# A helical minibinder against TsaE

The binder covered a patch of Sulfurospirillum TsaE where leucines and a methionine lie among charged side chains, and where helices run out into loops with exposed backbone. The target is a tRNA threonylcarbamoyladenosine biosynthesis protein, and the 74-residue binder met it with two helices. All structures and binding outcomes here were computed, and none came from experiment.

Target sequence: MKEKIFEAGLNELEDICKFLLEILKTEGIVLLEGDLAAGKTTLVKAFARYLHLDVSKVSSPTFSIMNEYEDKIRHYDIYQKGINGFLQSGLLETLGEKDRYYFIEWADEEFETMLKNMGFDYVKVVIETKEKKRIYKVNVDAYTQSR

Starting binder: PPPPPGMTPEERVKEAARDVLRPLRRELIRVYLAPYFAKKESSDGGERARLQALLDEIIRIFNAIHSIEKELAR

Backbone model:
């Protein structure tokens, strides 16, 4: 199955987090796509909470480019600086460490292609708003199911 | 880091490979970025083609690393 779809409200993200953990296990990359305020950072916070991490510092890294939470989650936003700024900051090299989850907001098609070219597996989550709920389309095409 | 107690020979191979392949991938990223940026700055078609050919060879090395990692994950 290439894609799984969740329809969830703000307090219903545990099933999505469980599914992500089943795919990622102990480490892995998640690309987050969605419009502004679609819930990308909210999903990162929900995932941190699901791992029983302190979520008080989870916030969008729009200006810092990367935030790190308890040496378990690295959270990136490439909106302001684009792929070139991300690369020039040396942050691409930070994606390969074991036992960490990587959430990348605003990754575009060029960034996704670069990850594929460099042999990175990743899960892509596309978040769409629909009335009072959000639709999460979780795509695992670029991620192997077995280890 | 030391391997966990009771590690099988196959598990030792996997751990040793991870210890080598992660930093190798990191260094290969550095090799990739110079021609990547040079190509972005170039407007000369011949130069762009030569830089792309170099990038393609580096990508083949990334794919080989990934293939090894996938074999070891079975």
């Amino acid at each position: 199955m290439k894609e799984k779809i969740f329809e969830a409200g703000l307090n219903e993200l545990e099933d999505i987090c469980k599914f992500l953990l089943e795919i990622l296990k102990t480490e892995g990359i998640v690309l987050l796509e969605g419009d502004l305020a679609a819930g990308k950072t909210t999903l990162v916070k929900a995932f941190a909470r699901y791992l029983h991490l302190d979520v008080s510092k989870v916030s969008s890294p729009t200006f810092s480019i990367m935030n790190e939470y308890e040496d378990k989650i690295r959270h990136y936003d490439i909106y302001q600086k684009g792929i070139n700024g991300f690369l020039q900051s040396g942050l691409l090299e930070t994606l390969g460490e074991k036992d960490r989850y990587y959430f990348i907001e605003w990754a575009d098609e060029e960034f996704e292609t670069m990850l594929k070219n460099m042999g990175f597996d990743y899960v892509k989550v596309v978040i769409e708003t629909k009335e009072k709920k959000r639709i999460y389309k979780v795509n695992v095409d670029a991620y192997t199911q077995s280890r | 880091p030391p391997p966990p107690p009771g590690m099988t020979p196959e598990e030792r191979v996997k751990e040793a490979a991870r210890d080598v392949l992660r930093p190798l991938r990191r260094e290969l990223i550095r090799v990739y970025l110079a021609p990547y940026f040079a190509k972005k700055e170039s407007s000369d078609g011949g130069e762009r083609a030569r830089l792309q050919a170099l990038l393609d060879e580096i990508i083949r090395i990334f794919n080989a690393i990934h293939s090894i990692e996938k074999e070891l994950a079975r």

Each mutant was made from the template, the best design up to that point, and compared with it. Edits came in threes, so explanations are inferences.

## The hydrophobic face of helix 1

The first mutant, Y32W, Y36F and F37N, was predicted to bind far worse. Binder Tyr32 had rested on target Met118, while Tyr36 and Phe37 covered target Leu87. The edits removed Tyr36's hydrogen bond to target Glu110 and the ring at 37, either of which could have mattered, but the model could not place the mutant reliably.

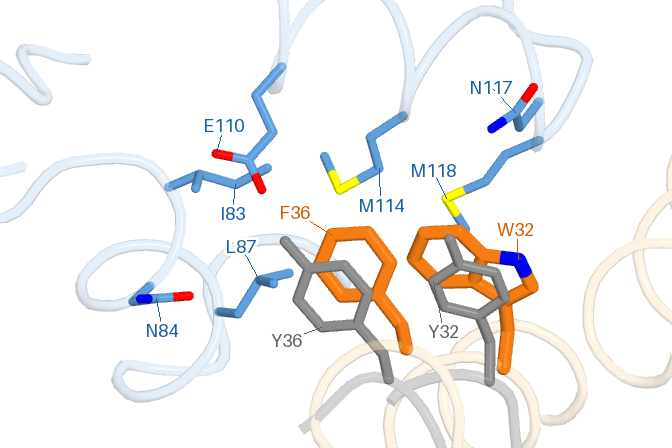
Y36F and Y32W near target Leu87, Glu110 and Met118, with old side chains gray, new ones orange and target residues blue. Only one of the repeated predictions is pictured each time, with dashes for its possible hydrogen bonds; a bond that most other predictions lack is treated as absent in the text.

With R26Y, I29M and F62Y, predicted affinity fell sharply. The original side chains had touched target Glu93, Leu92 and Met118. No dependable complex emerged to show which replacement was responsible.

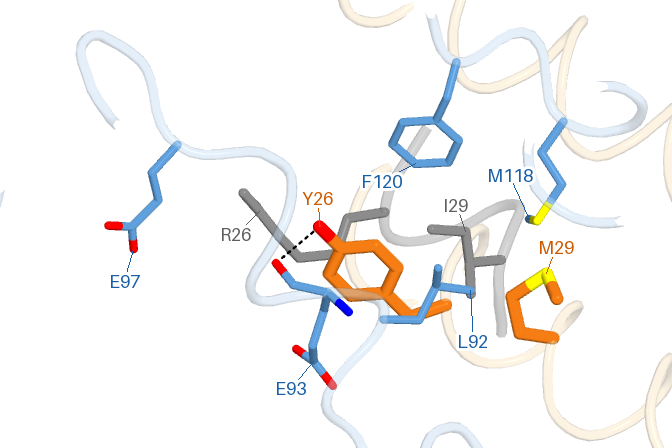
I29M and R26Y beside target Leu92, Glu93 and Met118.

## Around target Asn117 and Met118

V13A, I59S and F62M gave stronger predicted binding, and this mutant became the template. Binder Ile59 had only leaned on target Asn117, whereas serine also hydrogen-bonded to its backbone. Met62 kept the contact with target Met118, and binder Tyr32 gained a bond to Asn117. Smaller side chains may have let helix 2 settle against the backbone. Position 13 made no lasting contact.

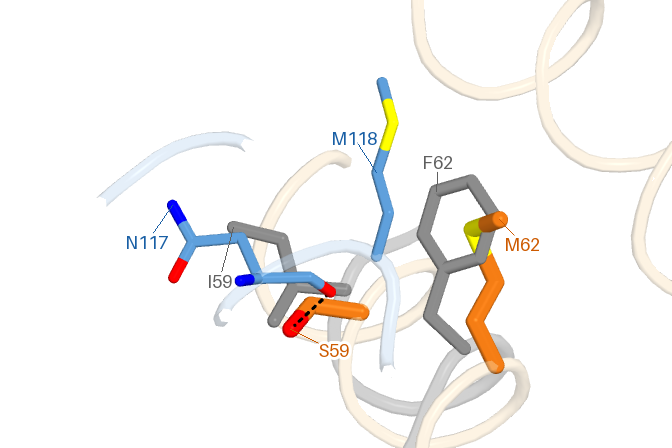
F62M and I59S beside target Asn117 and Met118.

The mutant carrying R25Y, S59T and M62Q was much less likely to bind, by the model. Binder Arg25 had bonded to the backbone of target Met118 and Gly119, a role tyrosine might fill poorly, and glutamine put a polar group where methionine had met Met118. Its position on the target was uncertain.

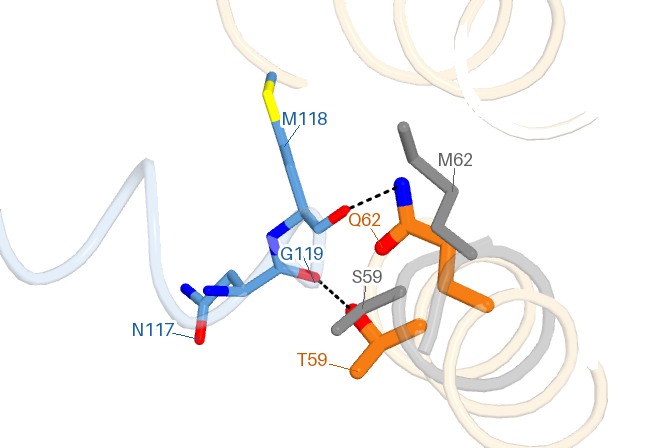
M62Q and S59T near target Asn117, Met118 and Gly119.

F37M, K40H and S59L proved far inferior by the score, again without a trustworthy complex. Binder Lys40 had bonded to target Asn84 and paired with Glu110, which a shorter, mostly neutral histidine would struggle to do. The ring against target Leu87 and the hydroxyl at binder position 59 were also gone.

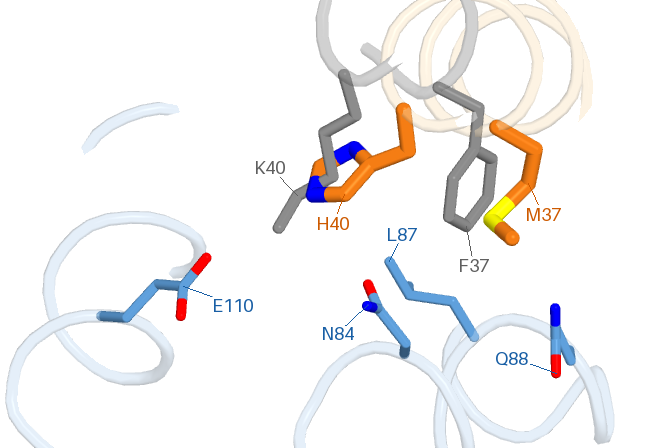
F37M and K40H near target Asn84, Leu87 and Glu110.

## Target Leu92 and its surroundings

Predicted binding was much weaker with I29Y, N63S and H66V. Binder Tyr29 lost isoleucine's contact with target Met118. Ser63 gave up asparagine's bonds to the backbone of target Lys116 and Asn117, and Val66 lost histidine's bonds to target Gly119 and Asp121. Binder Arg25 let go of the backbone too, so lost hydrogen bonding was a plausible cause.

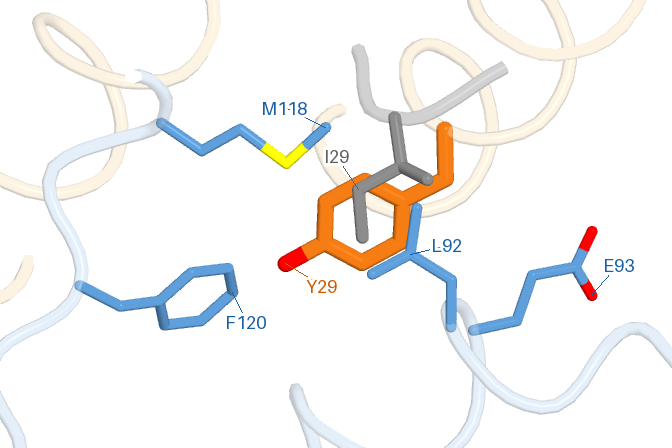
I29Y among target Leu92, Glu93, Met118 and Phe120.

P3L, I29M and A34K raised predicted affinity, and all three were carried forward. Only position 29 steadily touched the target, where methionine kept Leu92, Met118 and Phe120 but left Glu93. A flexible, nonpolar chain suits such a pocket, though the contacts did not explain the gain. They did suggest that I29M had not been the main problem in the second mutant.

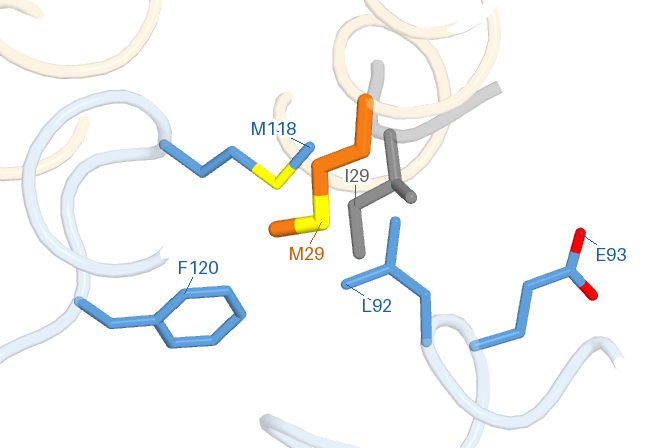
I29M among target Leu92, Met118 and Phe120.

The mutant with R26K, H66S and A73K was predicted to bind better and took over as template. Binder Arg26 had only grazed the target, but lysine bonded to the backbone of Glu93 and formed a salt bridge with Glu97. Binder Lys73 paired with target Glu27, where alanine had made no stable contact. Ser66 kept the bond to target Gly119 while losing Asp121. The new charge pairs probably helped.

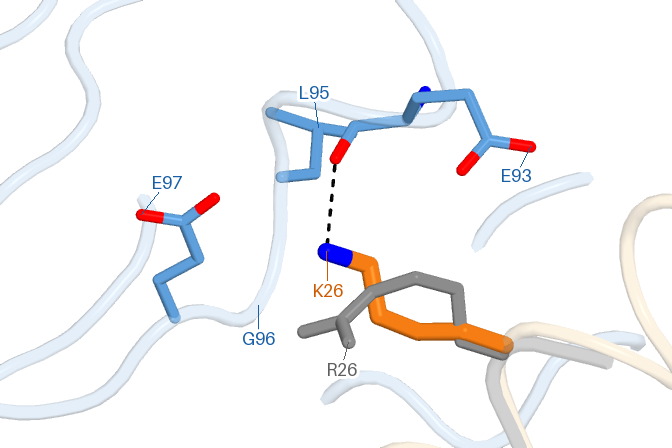
R26K beside target Glu93, Gly96 and Glu97.

## Helix 2 along the target backbone

R18L, S59I and M62F made binding far less likely, by the model. Binder Leu18 could not keep arginine's salt bridge to target Glu27. Ile59 and Phe62 still touched target Asn117 and Met118, but the backbone bonds from binder positions 59 and 63 vanished, as did that from Lys26.

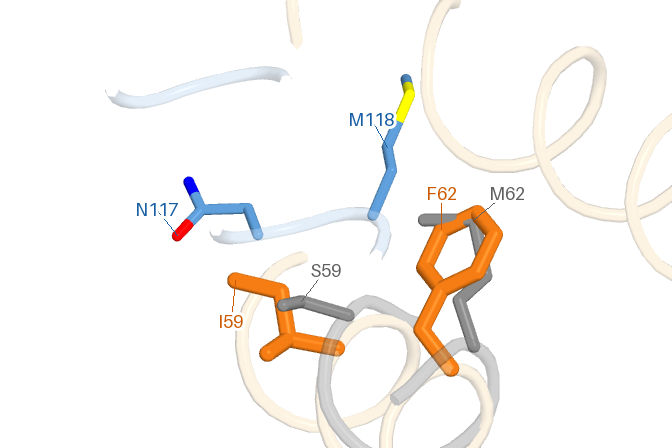
M62F and S59I against target Asn117 and Met118.

A large drop in predicted affinity followed S59T, N63H and S66Q. Despite its hydroxyl, binder Thr59 did not bond to the backbone of target Asn117, perhaps because its branch constrained it. His63 held target Lys116 but lost the bond to Asn117. A new bond from binder Gln66 to target Asp121 evidently did not compensate.

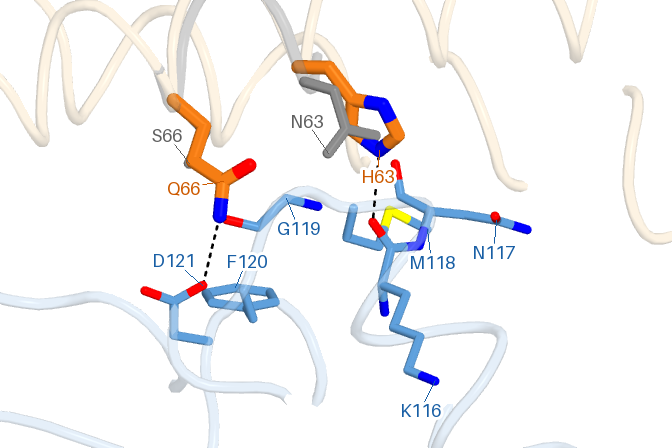
N63H and S66Q along target Lys116, Asn117, Gly119 and Asp121.

E57R, M62F and K73R were together inferior by the score. Position 57 stayed off the interface, and binder Phe62 touched target Met118 as methionine had. Arg73 failed to hold target Glu27, however, and binder Arg18 lost its bridge to the same residue, so keeping the charge did not keep the pairing.

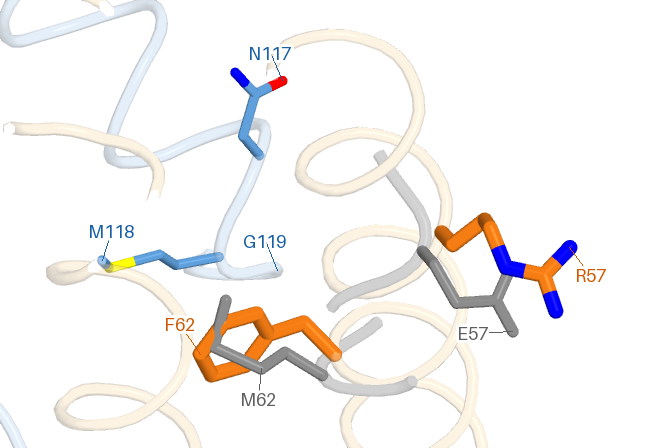
M62F and E57R, with target Asn117, Met118 and Gly119.

## The charged rim and the neighbouring core

The R22W, L33E and S59V mutant was predicted to bind much worse, and it shifted on the target. Binder Trp22 lay against target Gly96 and Glu97 instead of Lys98. Glu33 barely reached target Leu87 and Leu92, which leucine had covered, and a charge there was probably costly. Val59 lacked serine's backbone bond.

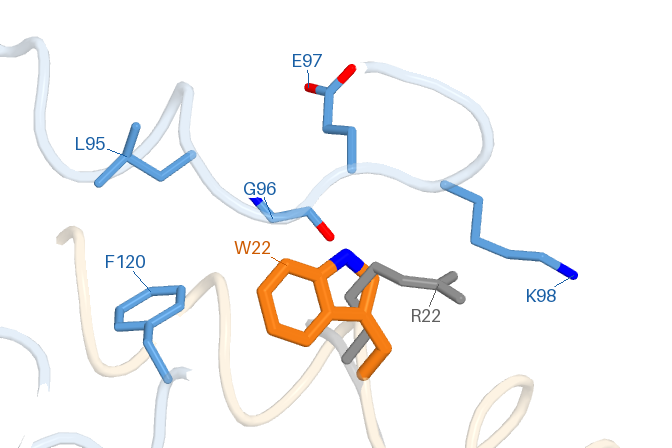
R22W near target Gly96, Glu97 and Lys98.

Predicted binding weakened with R22V, R30F and Y32H. Binder Val22 still touched target Lys98, but Phe30 traded a salt bridge with target Glu93 for simple packing. His32 lost tyrosine's bond to target Asn117 and only brushed Met118, suggesting that it was too short.

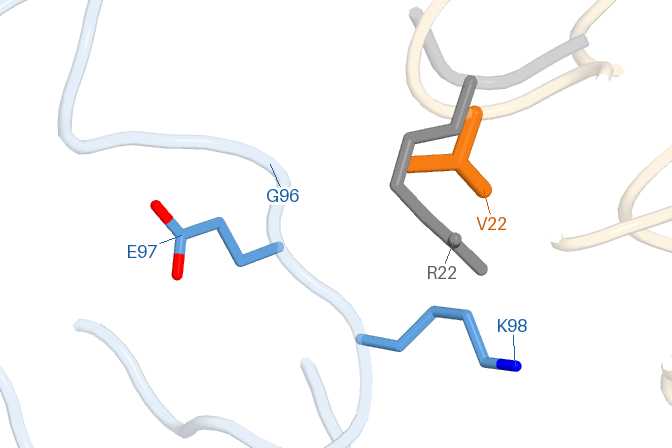
R22V near target Gly96, Glu97 and Lys98.

## Target Glu27 and the Met118 patch

Restoring three starting residues through S59I, M62F and K73A left a mutant far inferior by the score. Binder Ile59 lost the backbone bond to target Asn117, and neither Ala73 nor Arg18 paired with target Glu27. Phe62 touched both Asn117 and Met118, apparently a poor exchange for those polar links.

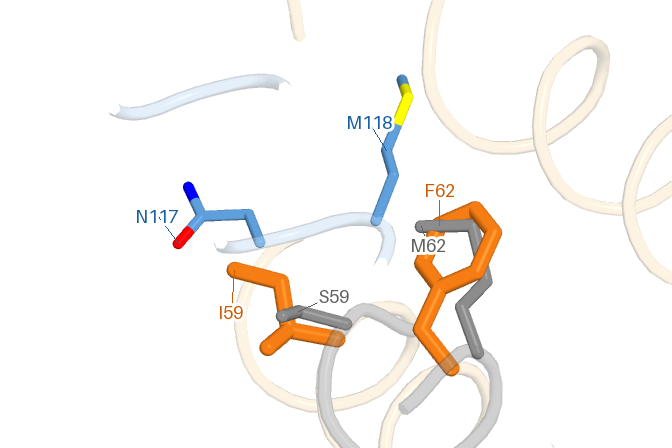
M62F and S59I beside target Asn117 and Met118.

With F37Y, M62L and K73R, predicted affinity decreased. Binder Tyr37 and Leu62 kept their contacts with target Leu87 and Met118. Arg73 touched target Glu27 without a salt bridge, and binder Lys26 lost its bond to target Glu93. Those losses may have accounted for the decline.

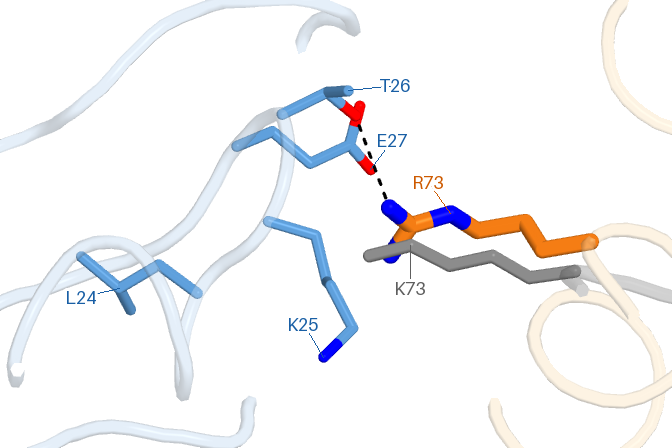
K73R near target Leu24 and Glu27.

The model rated A16E, M62F and K73R less likely to bind. Position 16 stayed clear of the target and binder Phe62 remained on target Met118, but both bridges to target Glu27 disappeared again. Binder Lys26 and Asn63 also lost backbone bonds to target Glu93 and Lys116, respectively.

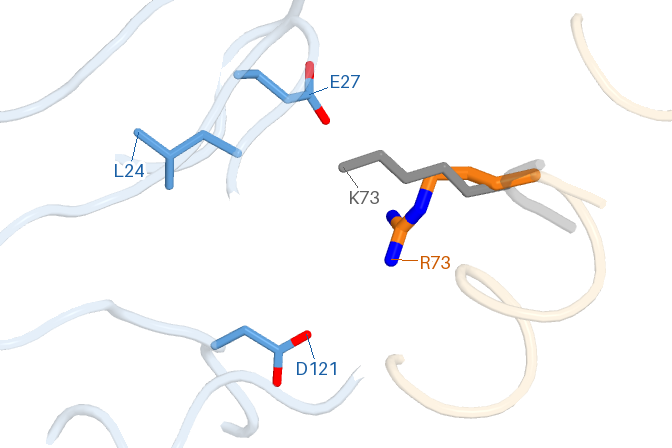
K73R with target Leu24, Glu27 and Asp121.

M29Y, S59H and N63D gave far weaker predicted binding and no reliable placement. Tyrosine may have crowded the target pocket of Leu92, Met118 and Phe120 that methionine had filled. Aspartate, unlike binder Asn63, could not donate hydrogen bonds to the target's backbone carbonyls, and histidine at 59 was much bulkier than serine.

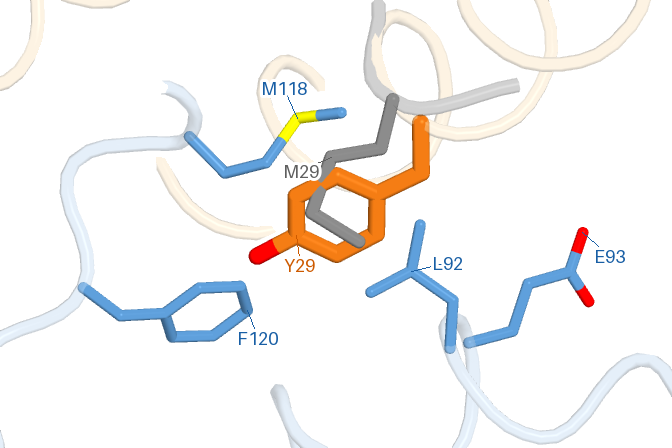
M29Y among target Leu92, Met118 and Phe120.

## What the target asks of a binder

The best design was the template completed by R26K, H66S and A73K, which also carried P3L, V13A, I29M, A34K, I59S and F62M. It was predicted to bind far better than the start, with a confidently modelled interface.

Final binder: PPLPPGMTPEERAKEAARDVLRPLRKELMRVYLKPYFAKKESSDGGERARLQALLDEISRIMNAISSIEKELKR

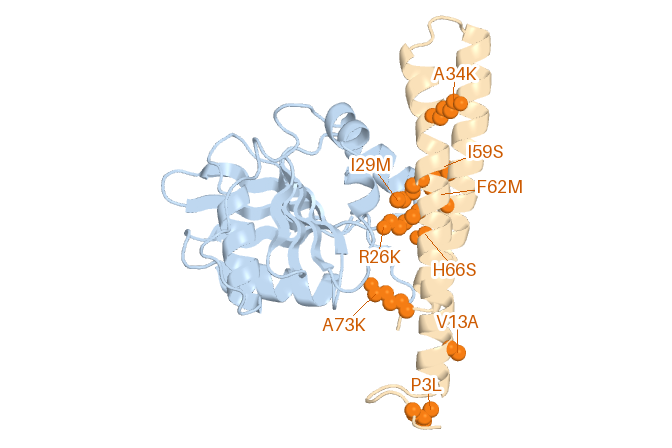
The final complex, with the target pale blue, the binder pale orange and side chains that differ from the start as orange spheres.

The predictions favored a nonpolar core, with binder Met29, Leu33, Phe37 and Met62 covering target Leu87, Leu92, Met118 and Phe120. At its edges, binder Tyr32 and Tyr36 combined packing with hydrogen bonds to target Asn117 and Glu110.

Along the target backbone from Lys116 to Gly119, they favored hydrogen-bond donors: compact Ser59, Asn63 and Ser66 on the binder's helix 2, and Arg25 on helix 1. Around the rim they favored positive charges, with binder Arg18 and Lys73 at target Glu27, Lys26 at Glu97, Arg30 at Glu93 and Lys40 at Glu110.

The predictions argued against anything larger than serine at binder position 59, tyrosine at 29, a charge at 33, and replacing Asn63, Met62 or Lys73. No edit was tested alone, so these preferences remain tentative for any single position.